Biochemist: The target is an Immunity 22 family protein from Eubacteriales, possibly a single domain of it, and the binder is a nanobody.

Target sequence: MGRNCVEIFDFWCNDRESNDPYGTEFKVRVCSNGEDNYGESEEEYVGTGSWMCGIEEVRNFVGQLDEMNHLQGKHAEIKDVSYGGRLCFDLDRMGHVQVSGTLFGVYGIQSLKFEFTGDQTALGPFLDGLRECLRG

Starting design: QVQLVESGGGLVQAGGSLRLSCAASGSLRGILLVGWYRQAPGKQRELVAAIFGSGKKDYADSVKGRFTLSRDNAKNTVYLQMNSLKPEDTAVYYCNVRPLGRYWGQGTQVTVSS

Here is the predicted structure of the unmutated complex.
Amino acid sequence: MGRNCVEIFDFWCNDRESNDPYGTEFKVRVCSNGEDNYGESEEEYVGTGSWMCGIEEVRNFVGQLDEMNHLQGKHAEIKDVSYGGRLCFDLDRMGHVQVSGTLFGVYGIQSLKFEFTGDQTALGPFLDGLRECLRG
Amino acid sequence: QVQLVESGGGLVQAGGSLRLSCAASGSLRGILLVGWYRQAPGKQRELVAAIFGSGKKDYADSVKGRFTLSRDNAKNTVYLQMNSLKPEDTAVYYCNVRPLGRYWGQGTQVTVSS
């Protein structure tokens, strides 16, 4: 869906060979349009949250996404240790990817709970982008 | 641009104490975590201790019971009290703040003689 999106950006890691559990940071942006049975198609919900975790958590997430992209797994998840944010991908029987979770803003005050459906064809490009973040 | 200044290092005999300071040049408002890291020659920089904005503290196993974090919000400063120092604690000590933590200072040298 061209209007629903999830993006990881501003990726930074202090040492990709480190086991620092706080050494990786990035931002997650989601954009979810609203369309319901009443024909509303111009709603937009956009949020950006901050993530902090270890680099191994990112590697695990990439591995889970890779399994989903090859239809060998149905769930991928990455958790933020700073404010408790979550980003989840779930593959259903029809090949649709459900994207869900919670973003927290700076200071952990603002939040956005989101859930939207995409298709499997968007998973590959997202995964490739994450692989590039891991390489530097 | 936030700048961090580490101070309080020096030469001390084993069993001694030092207090390190991490002073920020700007506001620490919105800081998730202030972390102390150390790096000995030829080794990777490692996390020593961290204090979250909530006040939660986390210590590396090698320093638990010997090192204590504290924070003075009026001075935008975090302290690391280092007791019962060992030669293995010899390193340059750095502080780093998150999420703005893309900046590292010059560090402060701690040398523990046997």

How does this design sit on the target?

Structural biologist: The structures, like every gain, loss and neutral effect, are computational estimates rather than measurements. Numbering runs sequentially along each chain, not by an antibody scheme.

The nanobody gathers around Tyr22, in a target loop: its Leu33, Leu47 and Phe52 lie against that residue, and its Asp58 hydrogen-bonds to it. Framework Tyr37 hydrogen-bonds to target Asp20, while CDR1 Leu32 rests on target Met52, Ser82 and Tyr83. In CDR3, Arg98 and Arg102 both touch target Trp12, and form salt bridges with target Glu25 and Asp10, respectively.

Biochemist: Taking that as the baseline, what does the nanobody mutation p.Arg29Met do in the first trial?

Structural biologist: It is predicted to be harmless, but brings no gain and is not kept. Arg29 in CDR1 only grazes target Tyr107, and methionine finds no lasting contact, which suggests that this side chain contributes little.

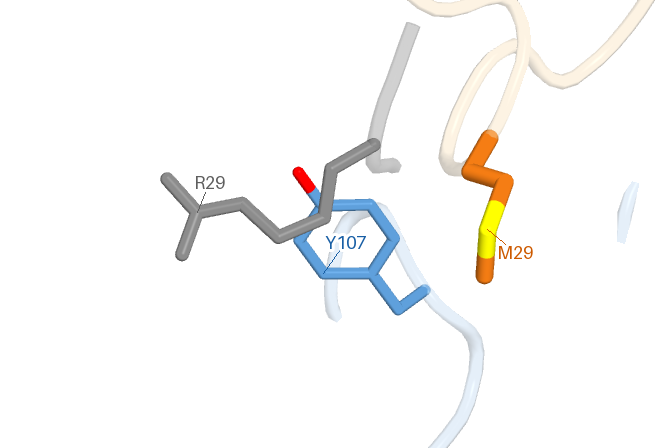
The p.Arg29Met site near target Tyr107, with the old side chain in gray, the new one in orange and the target in blue. Only one of the repeated predictions is pictured each time, with dashes for its possible hydrogen bonds; some don't hold up in repeat predictions, and the text doesn't count them.

Biochemist: What about p.Arg29Ala with p.Arg102Gln?

Structural biologist: Computed binding stays about level, and the baseline stands. Neutral glutamine cannot reproduce Arg102's salt bridge with target Asp10, so that bridge may be dispensable. The variant cannot be placed reliably on the target, however, so this reading is tentative.

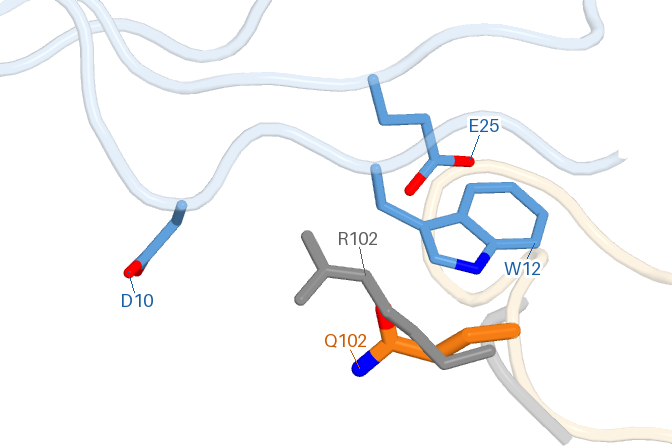
The p.Arg102Gln site with target Asp10, Trp12 and Glu25.

Biochemist: The next trial pairs p.Arg29Ile with p.Arg98Asn. How does it fare?

Structural biologist: It is inferior by the score. Besides pairing with target Glu25, Arg98 lies against target Trp12 and Met52 and hydrogen-bonds to the backbone of target Tyr22. Short, uncharged asparagine probably cannot do all that, though its position is uncertain and neither mutation is tested alone.

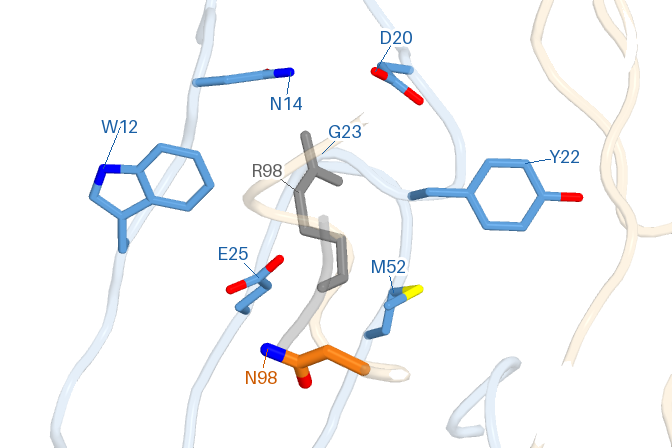
The p.Arg98Asn site among target residues including Trp12, Tyr22, Glu25 and Met52.

Biochemist: And p.Leu33Ile with p.Phe52Leu?

Structural biologist: The pair is predicted to be neutral and is set aside. In the baseline, CDR1 Leu33 touches target Tyr22 and Met52, and CDR2 Phe52 touches the same tyrosine. Both replacements remain hydrophobic, which may be enough for this patch, but there is no trustworthy model of their contacts.

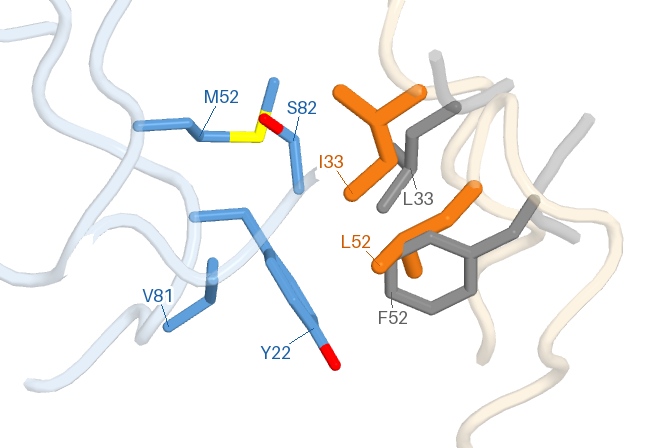
The p.Leu33Ile and p.Phe52Leu sites with target Tyr22, Met52, Val81 and Ser82.

Biochemist: What happens with p.Asp58Trp and p.Pro99Lys?

Structural biologist: Computed binding goes down. CDR2 Asp58, a hydrogen-bond partner of target Tyr22, becomes a bulky aromatic residue, while CDR3 Pro99, which only brushes target Glu25, becomes flexible and positive. The binding arrangement is unresolved, and either mutation could be responsible.

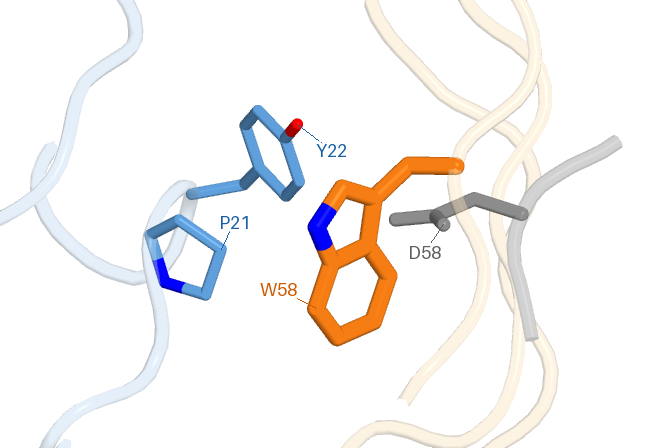
The p.Asp58Trp site with target Pro21 and Tyr22.

Biochemist: What does p.Asp58Tyr do on its own?

Structural biologist: It is predicted to impair binding. The new ring cannot be located with confidence, but both aromatic replacements at this position appear in inferior designs. I infer that a small carboxylate, a good hydrogen-bond acceptor, suits the space beside target Tyr22 better than a large ring.

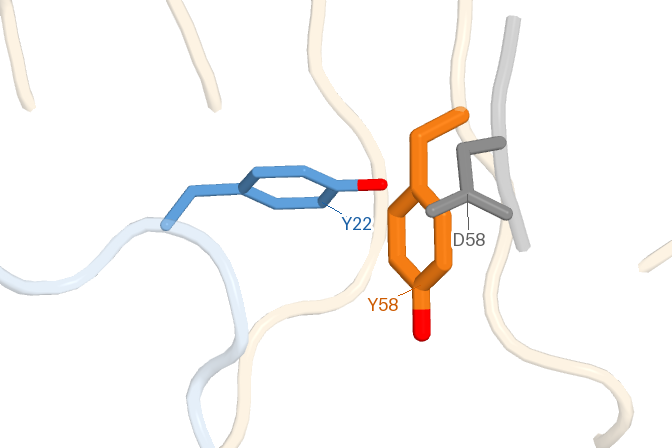
The p.Asp58Tyr site with target Tyr22.

Biochemist: How about p.Arg29Met combined with p.Arg98Gly?

Structural biologist: That is expected to hurt. Since p.Arg29Met alone is neutral, the loss points to position 98. No dependable structure emerges, but glycine has no side chain to reach target Trp12, Met52 or Glu25, and it may also loosen CDR3.

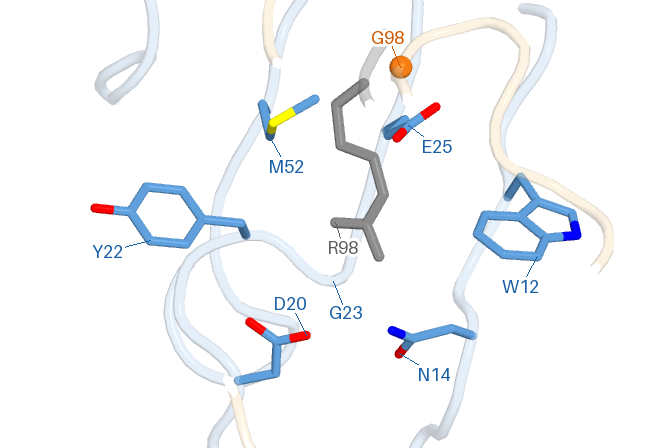
The p.Arg98Gly site among target residues including Trp12, Tyr22, Glu25 and Met52.

Biochemist: The next trial is p.Leu32Lys. What is its effect?

Structural biologist: Computed binding goes up, and this becomes the baseline. Lysine keeps leucine's contacts with target Ser82 and Tyr83 but leaves target Met52. Elsewhere, the backbone of nanobody Gly30 gains a hydrogen bond to target Tyr107, while Arg98 loses its salt bridge with target Glu25. Lysine's long carbon chain may preserve packing while its charge suits an acidic target, although the contacts alone do not settle the reason.

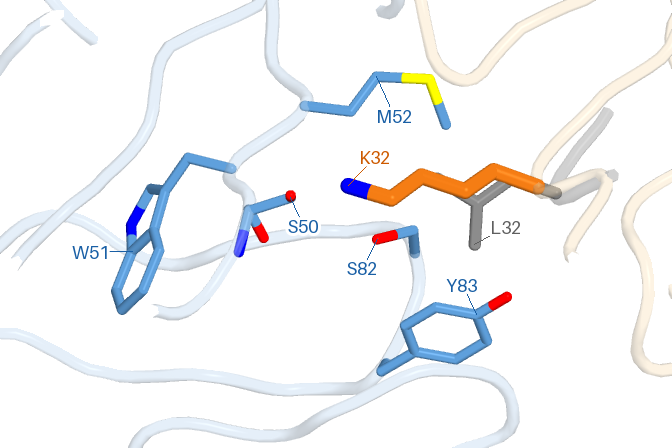
The p.Leu32Lys site with target Ser50, Trp51, Met52, Ser82 and Tyr83.

Biochemist: From there, what do p.Lys32Thr and p.Phe52Val do?

Structural biologist: They tie with the baseline by the score, so Lys32 and Phe52 stay. Threonine keeps target Ser82 and trades target Tyr83 for Met52. Valine holds phenylalanine's contacts with target Tyr22 and Met52 and adds Ser82. The backbones of nanobody Ile31 and Ser54 gain hydrogen bonds to target Tyr83 and Ser82, respectively, but Gly30 loses its bond to target Tyr107 and Arg98 leaves target Met52. These gains and losses plausibly cancel.

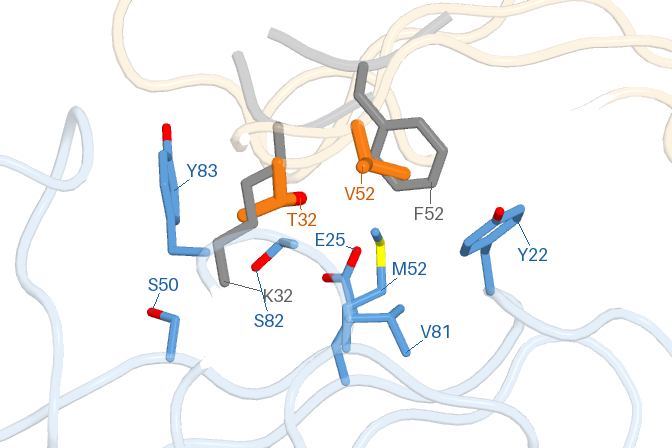
The p.Lys32Thr and p.Phe52Val sites among target residues including Tyr22, Met52, Ser82 and Tyr83.

Biochemist: And p.Pro99Arg?

Structural biologist: Computed binding is essentially unchanged, and the mutation is dropped. Proline skims target Glu25, whereas arginine has no steady partner. Nanobody Lys32 and Arg98 both gain salt bridges with that glutamate, so extra salt bridges in a model need not mean a better design.

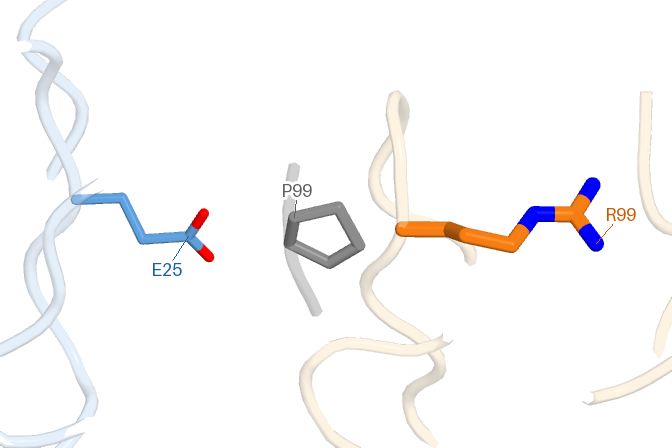
The p.Pro99Arg site with target Glu25.

Biochemist: What comes of p.Gly30Asp with p.Phe52Tyr?

Structural biologist: The pair is predicted to be very harmful. In the baseline, Gly30's backbone bonds to target Tyr107, and Phe52 lies against target Tyr22 and Met52. Aspartate brings negative charge toward an acidic protein, and tyrosine adds a hydroxyl at a largely hydrophobic patch. Either could be costly, but they are not tested separately and the variant's placement is unreliable.

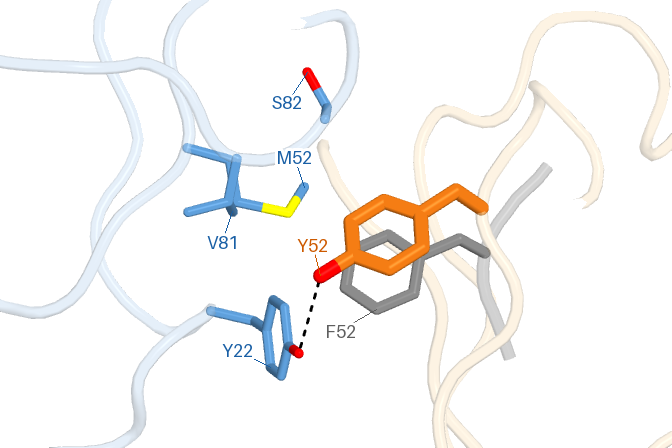
The p.Phe52Tyr site with target Tyr22, Met52, Val81 and Ser82.

Biochemist: What about p.Gly30Asn with p.Ile31Tyr?

Structural biologist: This design is superior by the score, and both mutations join Lys32 in the baseline. The local contacts do not explain it. Gly30's bond to target Tyr107 gives way to a faint touch of Asn30 on target Val106, and Tyr31 loses isoleucine's marginal contacts with target Tyr83 and Tyr107. In CDR3, the Gly101 backbone gains a hydrogen bond to target Glu25, so the benefit may be indirect.

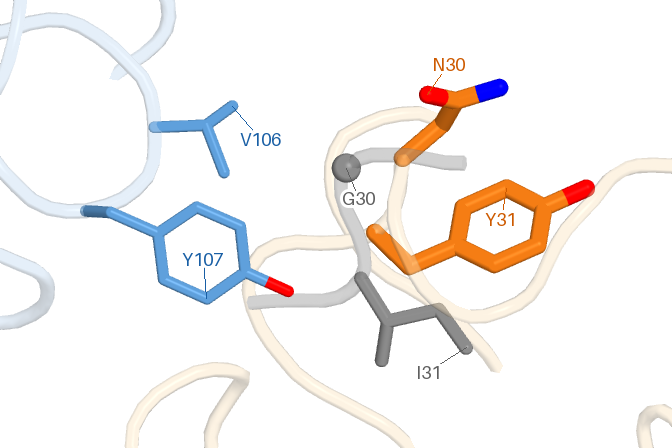
The p.Gly30Asn and p.Ile31Tyr sites with target Val106 and Tyr107.

Biochemist: How does p.Arg98His compare with that baseline?

Structural biologist: Computed binding goes down. Histidine keeps the hydrogen bond to the backbone of target Tyr22 and touches both that residue and target Met52, but loses arginine's contact with target Trp12. The bond from nanobody Gly101 to target Glu25 also disappears. As a lone mutation, it suggests that arginine's reach, and perhaps its charge, matter here.

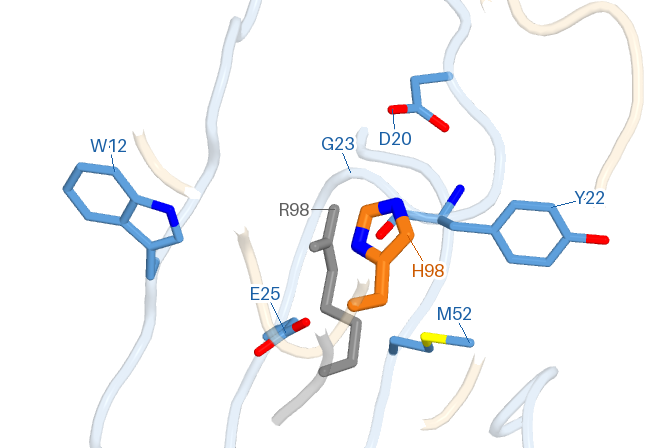
The p.Arg98His site among target residues including Trp12, Tyr22, Glu25 and Met52.

Biochemist: And p.Arg29Tyr with p.Arg98Pro?

Structural biologist: Together they are predicted to impair binding severely. In this baseline, Arg29 bonds to target Tyr107 through its backbone, which tyrosine could in principle also do. Proline cannot span target Trp12, Tyr22 and Met52 as Arg98 does, and may distort CDR3. It is the likelier cause, though the mutations come together and the new contacts cannot be established.

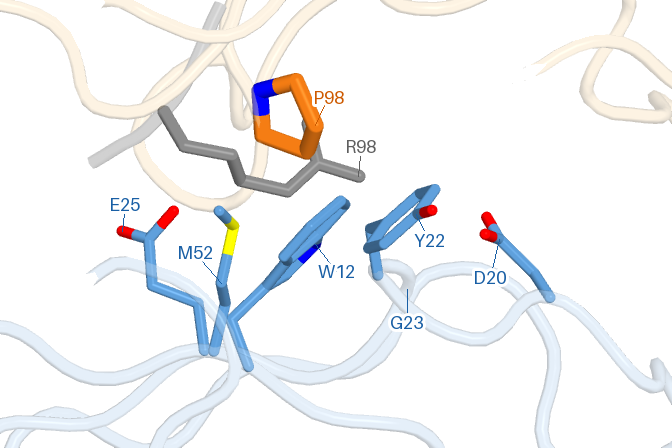
The p.Arg98Pro site, with the variant overlaid on the earlier design's pose, near target Trp12, Tyr22, Glu25 and Met52.

Biochemist: The next trial combines p.Phe52Ile and p.Pro99Gly. How does it fare?

Structural biologist: Computed binding goes up sharply, and both are kept. Isoleucine retains target Tyr22 and Met52 but gives up phenylalanine's contact with target Val81. Pro99 rests on target Ser50 in the baseline, whereas glycine just brushes target Glu25 and Val106.

The new interactions arise mostly elsewhere: Lys32 forms a salt bridge with target Glu25, Ser54 makes a backbone-to-backbone hydrogen bond with target Ser82, and Leu100 settles against target Val106. Meanwhile, Ala50 leaves target Tyr22, Arg98 leaves target Met52, and Gly101 loses its bond to target Glu25. A smaller hydrophobic residue and a more flexible CDR3 may let the loops fit better, but neither mutation can take the credit alone.

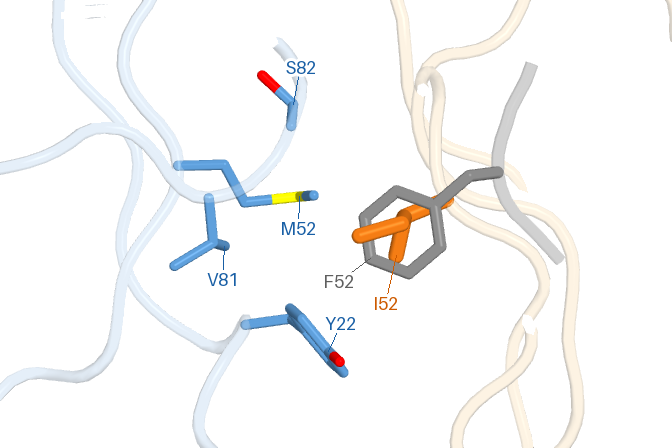
The p.Phe52Ile site with target Tyr22, Met52, Val81 and Ser82.

Biochemist: Which design is best overall?

Structural biologist: The one carrying p.Gly30Asn, p.Ile31Tyr, p.Leu32Lys, p.Phe52Ile and p.Pro99Gly. Its computed binding is far better than the starting design's, and its interface is predicted with confidence.

Final design: QVQLVESGGGLVQAGGSLRLSCAASGSLRNYKLVGWYRQAPGKQRELVAAIIGSGKKDYADSVKGRFTLSRDNAKNTVYLQMNSLKPEDTAVYYCNVRGLGRYWGQGTQVTVSS

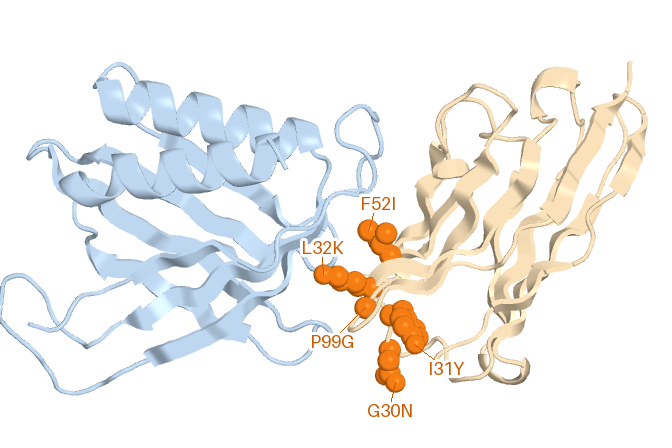
The whole final complex, with the target in pale blue, the nanobody in pale orange and the side chains that differ from the start as orange spheres.

Biochemist: So what does this target want from a binder?

Structural biologist: The predictions favor hydrophobic side chains at nanobody positions 33, 47 and 52 around target Tyr22, with Asp58 supplying a hydrogen bond. They also favor long, positive side chains near target Glu25: in the final design, Lys32, Arg98 and Arg102 all pair with it, while the lysine lies along target Ser82 and Tyr83 and the arginines against target Trp12. Around this core, nanobody Asn30 and Leu100 cover target Tyr107, and framework Tyr37 and Gln44 hydrogen-bond to target Asp20 and Asp15. Asn30 with Tyr31, and Ile52 with Gly99, are favored as pairs, while position 29 tolerates some change.

The predictions argue against replacing Arg98, since every variant lacking it is inferior, against large aromatic residues at position 58, and against combining Asp30 with Tyr52 in the nanobody.